# Dressing the strand edge of a SnoaL-like protein from Bosea

The target is a SnoaL-like protein from Bosea, and the binder is a 92-residue minibinder.

Target sequence: MDSQEKQSIEQACRTLLAEYAVAVDRGDGAAMVALFTPDGTLRRGDLTLRGPDEIPTILGKRPDDLVMRHLLTTVHIRIIDGANAEGLSYYMVYNGRGTELPLPMSQPFSIGDWRSRFVRTEGGWKLADQQIARTFVTK

Starting binder sequence: MRELSPEEAARLERIAERQREIMRGFKTTAQRVNYAWFLIDRLAERSGGDQELVNRGIAIVMDAESMDDLAELISPYLTPEELEELRREARR

Folding the sequences together gives this model.
Amino acid sequence: MDSQEKQSIEQACRTLLAEYAVAVDRGDGAAMVALFTPDGTLRRGDLTLRGPDEIPTILGKRPDDLVMRHLLTTVHIRIIDGANAEGLSYYMVYNGRGTELPLPMSQPFSIGDWRSRFVRTEGGWKLADQQIARTFVTK
Amino acid sequence: MRELSPEEAARLERIAERQREIMRGFKTTAQRVNYAWFLIDRLAERSGGDQELVNRGIAIVMDAESMDDLAELISPYLTPEELEELRREARR
């Protein structure tokens, strides 16, 4: 695998992570589902959500005035081969409710890891698994 | 920082433990997640719209390793009767 192909794969995987963050922040279940393989999983702790019927339930019935930002920081992509990659990303998340921006600044609600597995499909690169693990929380 | 009396601490722990039991007792993941969102809505009402508190609850539903983490956050604000009311709603 040459350097150009490796860079293309890494860019595709990074794009998926950015789109995941935006979909979650918008509460956009359809956009979120589109990033996963049909049998893909969203996991954390005691929760495993598989496929297009279960994954969007994590978004729930959100208040219309929810403002959420998942901020990606470190993103490390490990290419396994031309069809498989893994990611370790650090995220910070801020939440607030309000109809008028900007909202008051606060500490991040949590900092954690996204541990991702990516696969290449006929429709492009997709998430096969997105695992969330918190490392810090605001009390 | 106020220390709780032994009676207050025991009462809050009973509410928190009941909430954890209800959460674990749901048949489907969707019911568990819906219950968690219902708890957050009620927390917002009972806390007078405390923005920071509600945002902590939302973060637990979205990112915590266990939704049982919500129990301690909500126990000062909800009654056992409310826990059962919301349990029935989530089962529908």

Everything below, structures and binding effects alike, comes from computational prediction, and nothing was measured at the bench.

## Helix 3 and the loop beside target Arg44

The first design makes a single swap, A64S, in the loop that follows the binder's helix 3. Predicted affinity falls, and the starting binder remains the reference. There, the backbone of binder Ala64 hydrogen-bonds to target Arg44. With Ser64 the model finds no dependable placement, so its contacts cannot be read. Ser is larger than Ala, and the loop may have little room to spare.

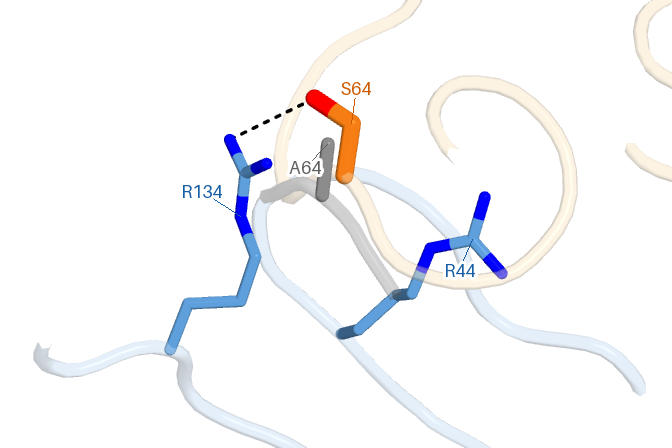
Close-up of A64S, with the old side chain gray, the new one orange, and the target's Arg44 and Arg134 blue. Only one of the repeated predictions is pictured each time, with dashes for its possible hydrogen bonds; the text follows the consensus of the predictions, so the two can differ.

N55V/M62V/A64D changes two helix 3 residues and the same loop position. Predicted affinity falls sharply, so the reference stands. In it, the side chain of binder Asn55 hydrogen-bonds to the backbone of target Asn95, while binder Met62 lies against target Arg62 and Met68. No reliable pose emerges for the triple swap. Val has no polar group to replace Asn55's hydrogen bond, which may contribute, but the three swaps cannot be separated.

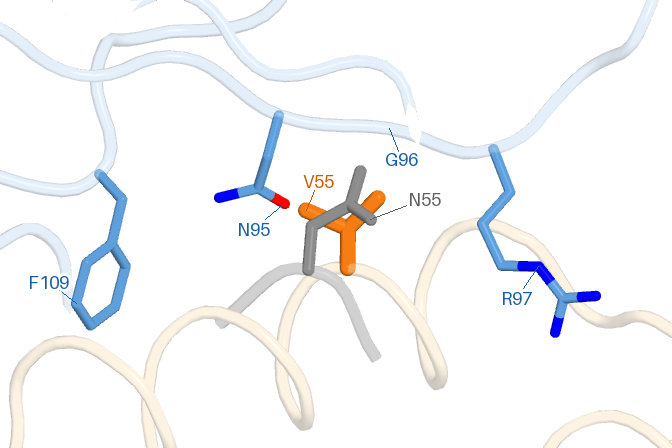
Close-up of N55V, with the target's Asn95, Gly96, Arg97 and Phe109.

N55Y/M62Q/A64W revisits those three positions with larger or more polar side chains. The predicted affinity again falls by a large margin, and the reference is kept. The model cannot settle on a binding arrangement, so the fate of the old contacts with target Asn95, Met68 and Arg44 is unknown. Trp is far bulkier than Ala, a likely burden in the loop, though not one shown separately.

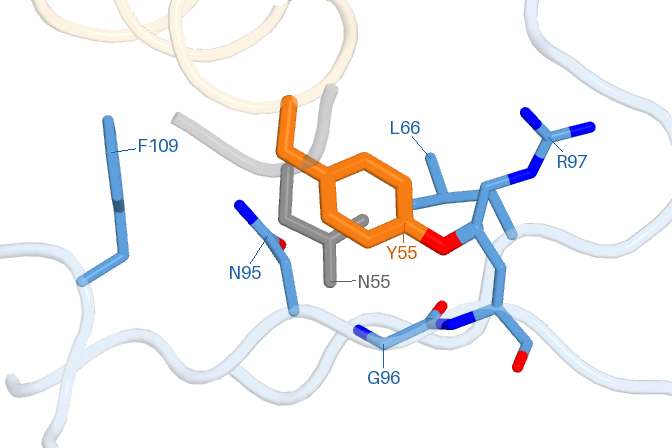
Close-up of N55Y, with the target's Leu66, Asn95, Gly96, Arg97 and Phe109.

## The loop between target Gly45 and Arg134

R32L/D63F/E65A reaches from helix 2 to the end of helix 3 and the loop. Predicted affinity falls steeply; the reference does not change. Binder Arg32 had no lasting contact to lose, but Asp63 rested on target Arg134, and Glu65 covered target Gly45 while pairing backbone to backbone with target Asp46. The new complex has no trustworthy pose. Ala65 is smaller than Glu and may cover Gly45 less well.

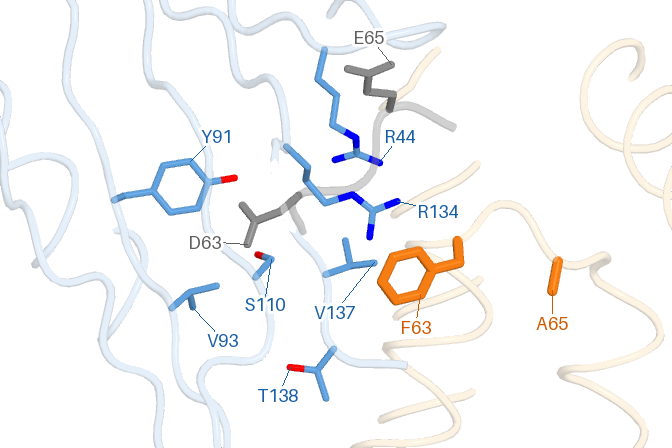
Close-up of D63F and E65A, the variant laid onto the earlier design's pose, with the target's Arg44, Arg134 and nearby residues.

S66Y alters the loop just before helix 4. Predicted affinity falls, and the reference stays put. Binder Ser66 had only grazed target Asp46; Tyr66 makes equally light contact with target Arg134 and Lys139. Binder Asp69 gains a salt bridge with Lys139, but the backbones of binder Val61 and Ala64 lose their hydrogen bonds to target Arg44. The bulk of Tyr may disturb the loop.

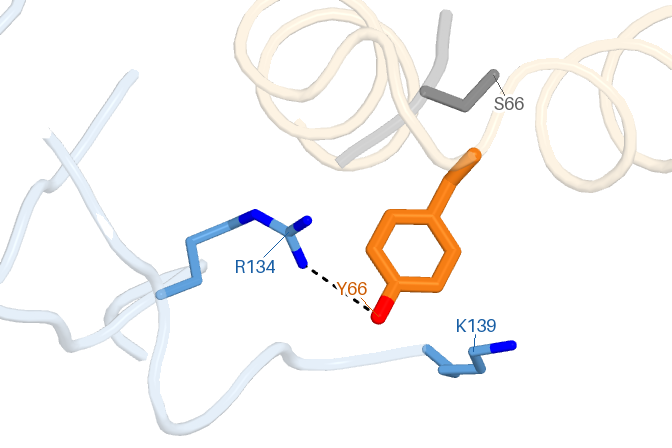
Close-up of S66Y, the old binder laid onto the new pose, with the target's Arg134 and Lys139.

## Helix 2 against target Thr57 and Ile58

R32K/V33Y/E65V combines two helix 2 swaps with one in the loop. Predicted affinity drops heavily, leaving the reference in place. Binder Val33 had brushed target Thr57 and Ile58, and Glu65 had covered target Gly45. The prediction gives no firm pose for the replacements. Tyr is much larger than Val and may not fit beside Thr57, although the loop swap could be equally to blame.

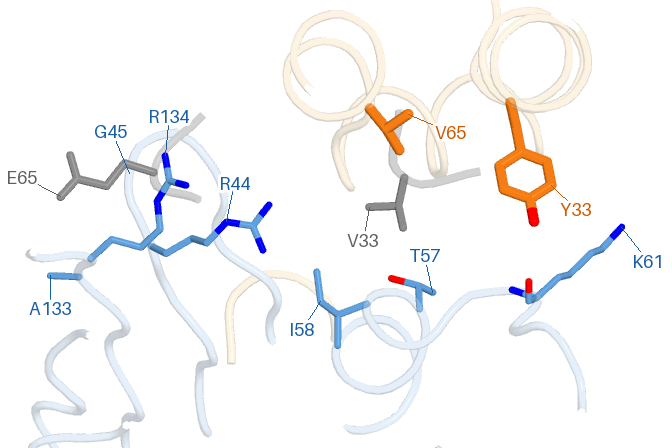
Close-up of V33Y and E65V, the variant laid onto the earlier design's pose, with the target's Thr57, Ile58, Gly45, Arg134 and nearby residues.

V33S tests position 33 by itself. The predicted affinity falls far, and the reference is retained. Replacing Val with Ser exchanges a greasy side chain for a smaller, polar one, which probably suits target Ile58 less well. Still, Val33's contacts were slight, and the model offers no reliable new pose, so the contacts do not account for the size of the drop.

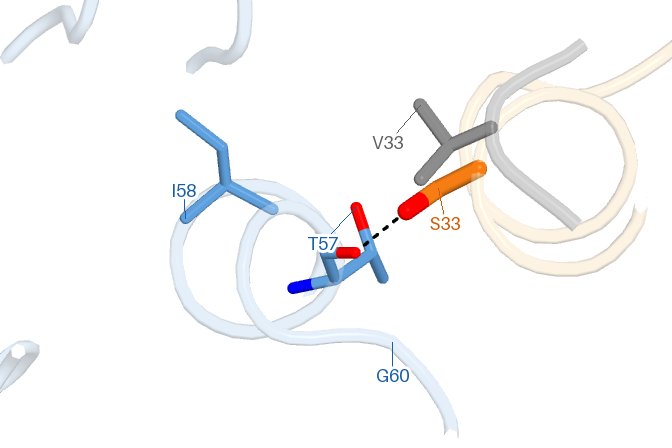
Close-up of V33S, with the target's Thr57, Ile58 and Gly60.

## The end of helix 3 and its loop

D63Q/A64G/E65D changes three consecutive binder residues. Predicted affinity rises, and this design becomes the reference. Gln63 leaves target Arg134 for Val93 and Phe109, Gly64 keeps the backbone hydrogen bond to Arg44, and Asp65 keeps its place at Gly45 and Asp46 while forming a salt bridge with Arg134. That pairing of opposite charges plausibly helps, but the three swaps share the credit. Elsewhere, the side chains of binder Thr29 and Trp37 gain hydrogen bonds to the backbones of target Thr48 and Thr57, while binder Asn55 loses its bond to the backbone of Asn95.

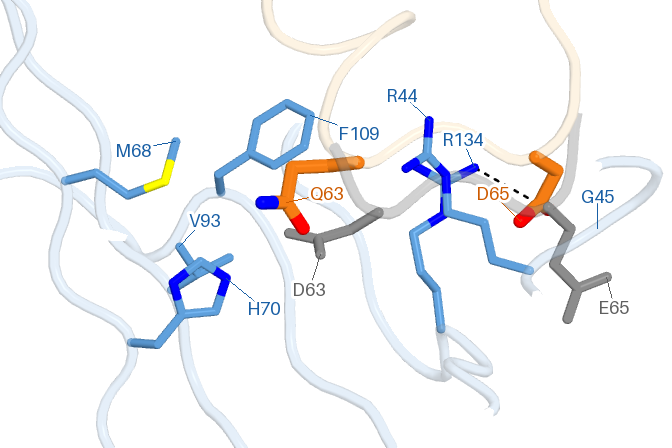
Close-up of D63Q and E65D, with the target's Arg44, Gly45, Val93, Phe109, Arg134 and nearby residues.

M62L is a swap between two greasy side chains on helix 3. Predicted affinity falls sharply, and the reference holds. Leu62 keeps its backbone hydrogen bond to target Arg44 and its contact with Met68 but leaves target Leu59, perhaps because Leu is shorter than Met. Binder Thr29 and Asn55 also lose hydrogen bonds to the target's Thr48 backbone and Arg97.

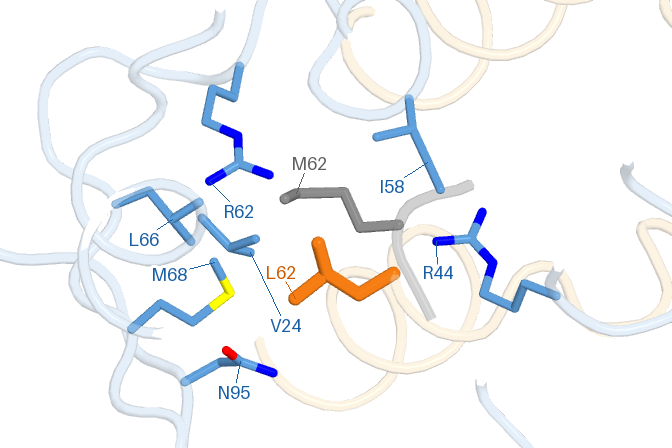
Close-up of M62L, with the target's Arg44, Ile58, Met68 and nearby residues.

G64S puts Ser at position 64 of the new reference. Predicted affinity falls by a wide margin, so Gly64 stays. Its backbone had hydrogen-bonded to target Arg44; with Ser, no pose can be relied on. Any side chain larger than Ala may crowd this turn, an inference that also suits A64S.

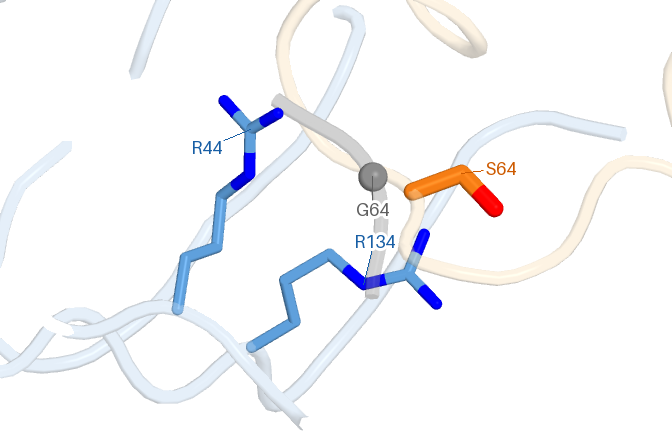
Close-up of G64S, with the target's Arg44 and Arg134.

N55S/Q63W/D65E changes two helix 3 residues and the loop acid. The predicted affinity is far lower, and the reference survives. Trp63 spreads over target Met68, Val93, Phe109, Ile132 and Arg134, yet Ser55 gives up target Arg97, and Glu65 loses both Gly45 and its salt bridge with Arg134. Losing that charge pairing may outweigh Trp's added contact.

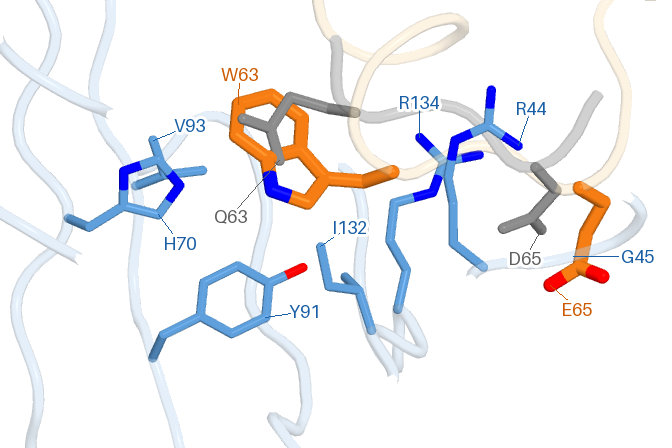
Close-up of Q63W and D65E, with the target's Arg44, Gly45, Val93, Arg134 and nearby residues.

A30E/M62Y/T79S touches helix 2, helix 3 and a distant loop. Predicted affinity falls heavily, and the reference is unchanged. The binder shifts on the target. Glu30 contacts target Thr57 where Ala30 had met Glu54, and Tyr62 adds a hydrogen bond to target Arg62 but leaves Leu59. Position 79 has no steady contact before or after. Bringing an acid near target Glu54 may be unfavorable, though Tyr62 could matter as much.

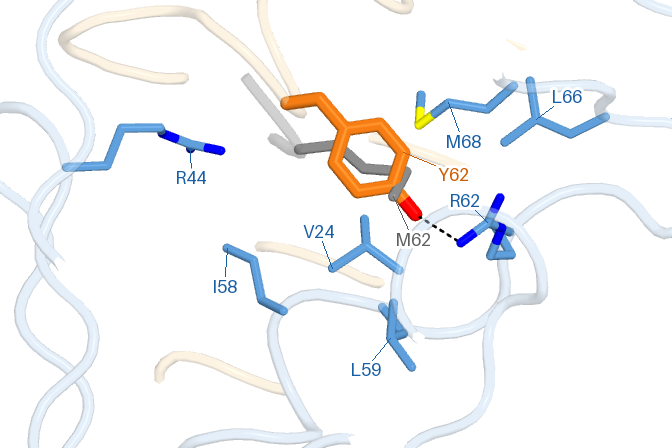
Close-up of M62Y, with the target's Arg44, Leu59, Arg62, Met68 and nearby residues.

## Helix 2 facing target Thr48

T29D places an acid on helix 2. Predicted affinity rises greatly, and the design becomes the reference. Asp29 keeps the side-chain hydrogen bond to the backbone of target Thr48, while its packing moves from Thr48 and Leu49 to Leu47. Binder Asp68 also no longer sits close to the like-charged target Asp46. Less repulsion there may help, but these modest changes do not explain so large a gain.

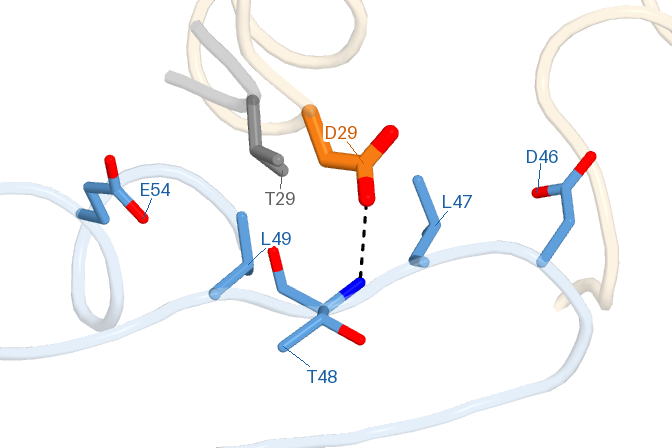
Close-up of T29D, with the target's Asp46, Leu47, Thr48, Leu49 and Glu54.

## Around target Arg134 and Phe109

D65Y replaces the loop acid with an aromatic residue. Predicted affinity falls, so Asp65 remains in the reference. Tyr65 only skims target Arg44, Gly45 and Asp46, losing the salt bridge with Arg134 and the backbone pairing with Asp46. Tyr carries no negative charge to offer Arg134, a probable part of the loss.

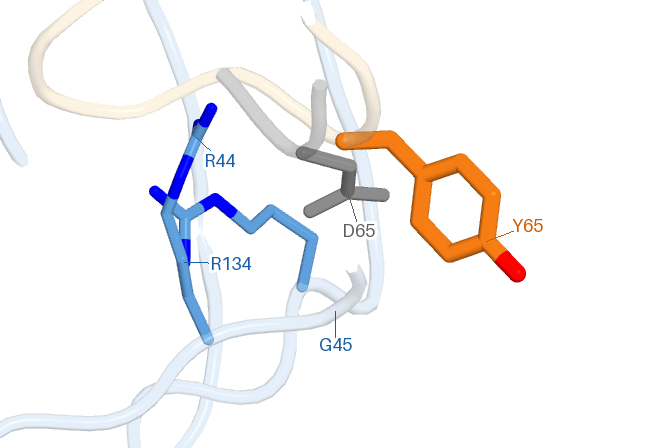
Close-up of D65Y, with the target's Arg44, Gly45 and Arg134.

Q63D restores the starting residue at position 63 within the current reference. The predicted affinity falls, and Gln63 is kept. Asp63 abandons target Val93, Phe109 and Asn95 for Arg134, which it meets through packing and a backbone hydrogen bond. Shorter and charged, Asp is probably a poorer partner than Gln for the greasy Val93 and Phe109.

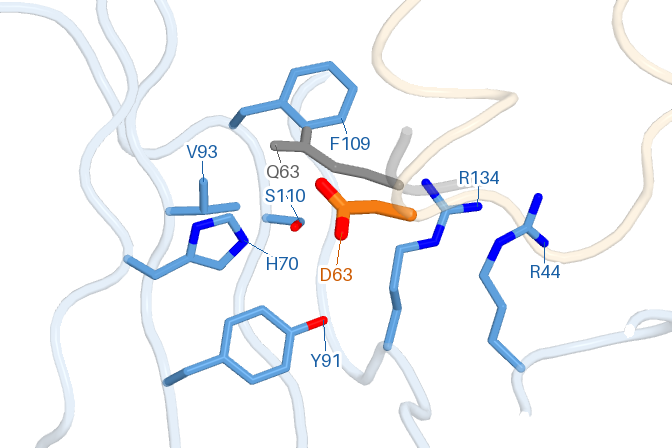
Close-up of Q63D, with the target's Arg44, Val93, Phe109, Arg134 and nearby residues.

## Helix 3 and its neighbors on helix 2

A59Y/M62H/Q63N alters three positions on helix 3. Predicted affinity falls strongly, and the reference stays. Tyr59 adds target Ser110, Val137 and a hydrogen bond to Arg134 to the old Phe109 contact. His62 keeps Met68 but leaves target Arg62, and Asn63 gives up Val93, Phe109 and Asn95. Asn is shorter than Gln, which may explain that last loss, but not necessarily the whole result.

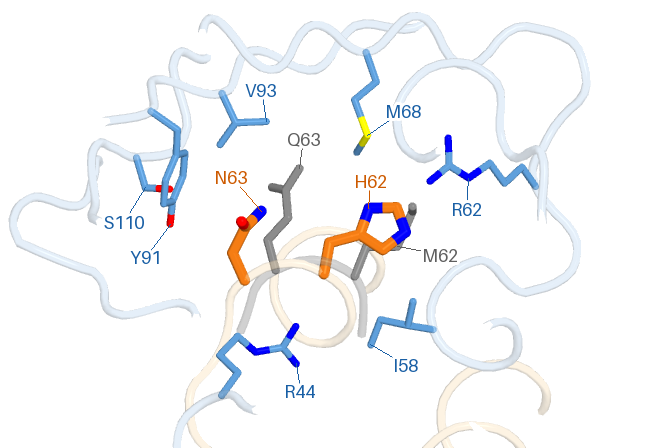
Close-up of M62H and Q63N, with the target's Arg62, Met68, Val93 and nearby residues.

N34A/N55G/M62I trims helices 2 and 3. Predicted affinity falls a long way; nothing is carried forward. Ala34 no longer contacts target Thr57, Gly55 loses the hydrogen bond to target Arg97, and Ile62 keeps Met68 but leaves target Arg62. Gly has no side chain with which to replace Asn55's polar contact, a plausible cost within an inseparable trio.

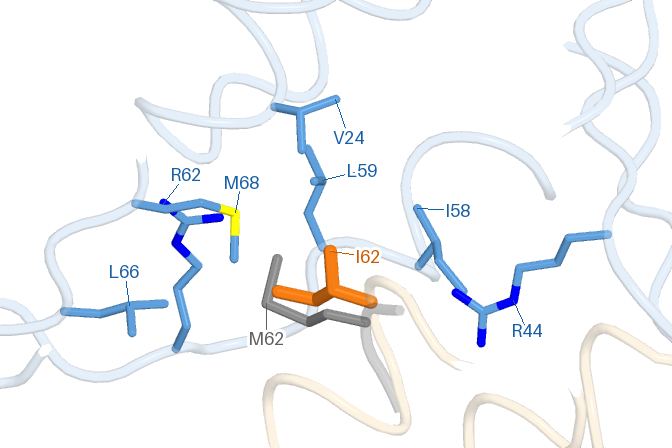
Close-up of M62I, with the target's Arg44, Arg62, Met68 and nearby residues.

V33F/V61L/M62Y enlarges three greasy positions. Predicted affinity falls markedly, and the reference is untouched. Val33 had packed on target Leu47, Thr57 and Ile58, and the backbones of binder Val61 and Met62 had both hydrogen-bonded to Arg44. The enlarged version yields no dependable pose; excess bulk is a reasonable suspicion, not a demonstrated cause.

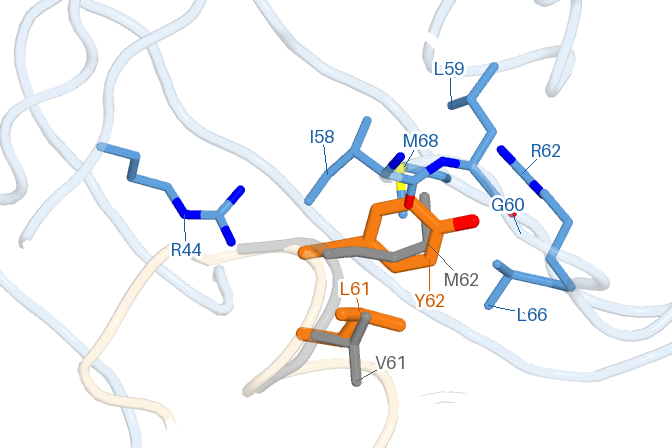
Close-up of V61L and M62Y, the variant laid onto the earlier design's pose, with the target's Arg44, Leu59, Arg62, Met68 and nearby residues.

D29Q/M62Y/Q63T modifies helix 2 and helix 3 together. Predicted affinity falls severely, and the reference is kept. Gln29 still touches target Leu47 but loses the hydrogen bond to the Thr48 backbone. Tyr62 and Thr63 collect new partners, including target Ile58, Arg62, Ser110 and Ile132, while Val93 and Phe109 are given up. The lost polar contact at position 29 may weigh more than the added ones.

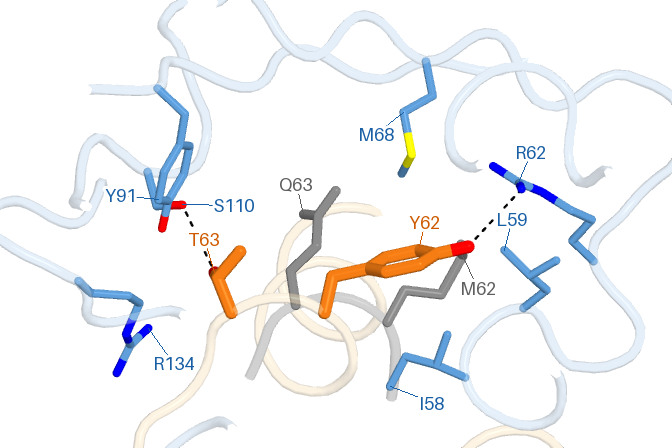
Close-up of M62Y and Q63T, with the target's Leu59, Arg62, Met68, Ser110, Arg134 and nearby residues.

## The whole interface

The overall best is the starting binder carrying T29D/D63Q/A64G/E65D, with predicted affinity far above the start.

Final binder sequence: MRELSPEEAARLERIAERQREIMRGFKTDAQRVNYAWFLIDRLAERSGGDQELVNRGIAIVMQGDSMDDLAELISPYLTPEELEELRREARR

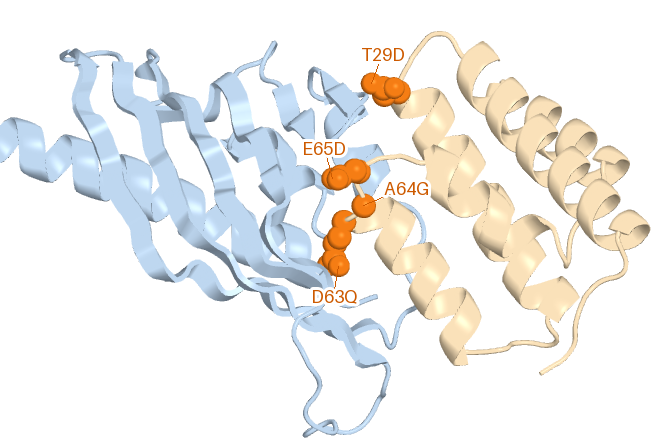
The whole final complex, target pale blue and binder pale orange, with the side chains that differ from the start as orange spheres.

## What this target wants from a binder

The predictions favor an acid at binder position 29, where Asp keeps a hydrogen bond to the target's Thr48 backbone; its benefit was seen in isolation. Position 33 favors Val: Ser alone is costly, and the larger Tyr and Phe fail only in company. Met62 is best kept, since even Leu loses much.

At position 63, Gln is favored over Asp beside target Val93 and Phe109. Position 64 favors Gly in the final setting, with Ser disfavored in both settings tested. Position 65 favors Asp, whose charge meets target Arg134; Tyr there is unfavorable, while Ala, Val and Glu were tried only in combinations. Ser66 is preferable to Tyr. Asn55 looks useful for its polar contacts, but every swap there came with others.

The broader advice is to avoid bulk in the tight loop, to keep an acid near Arg134, and not to equate more contacts with stronger predicted binding.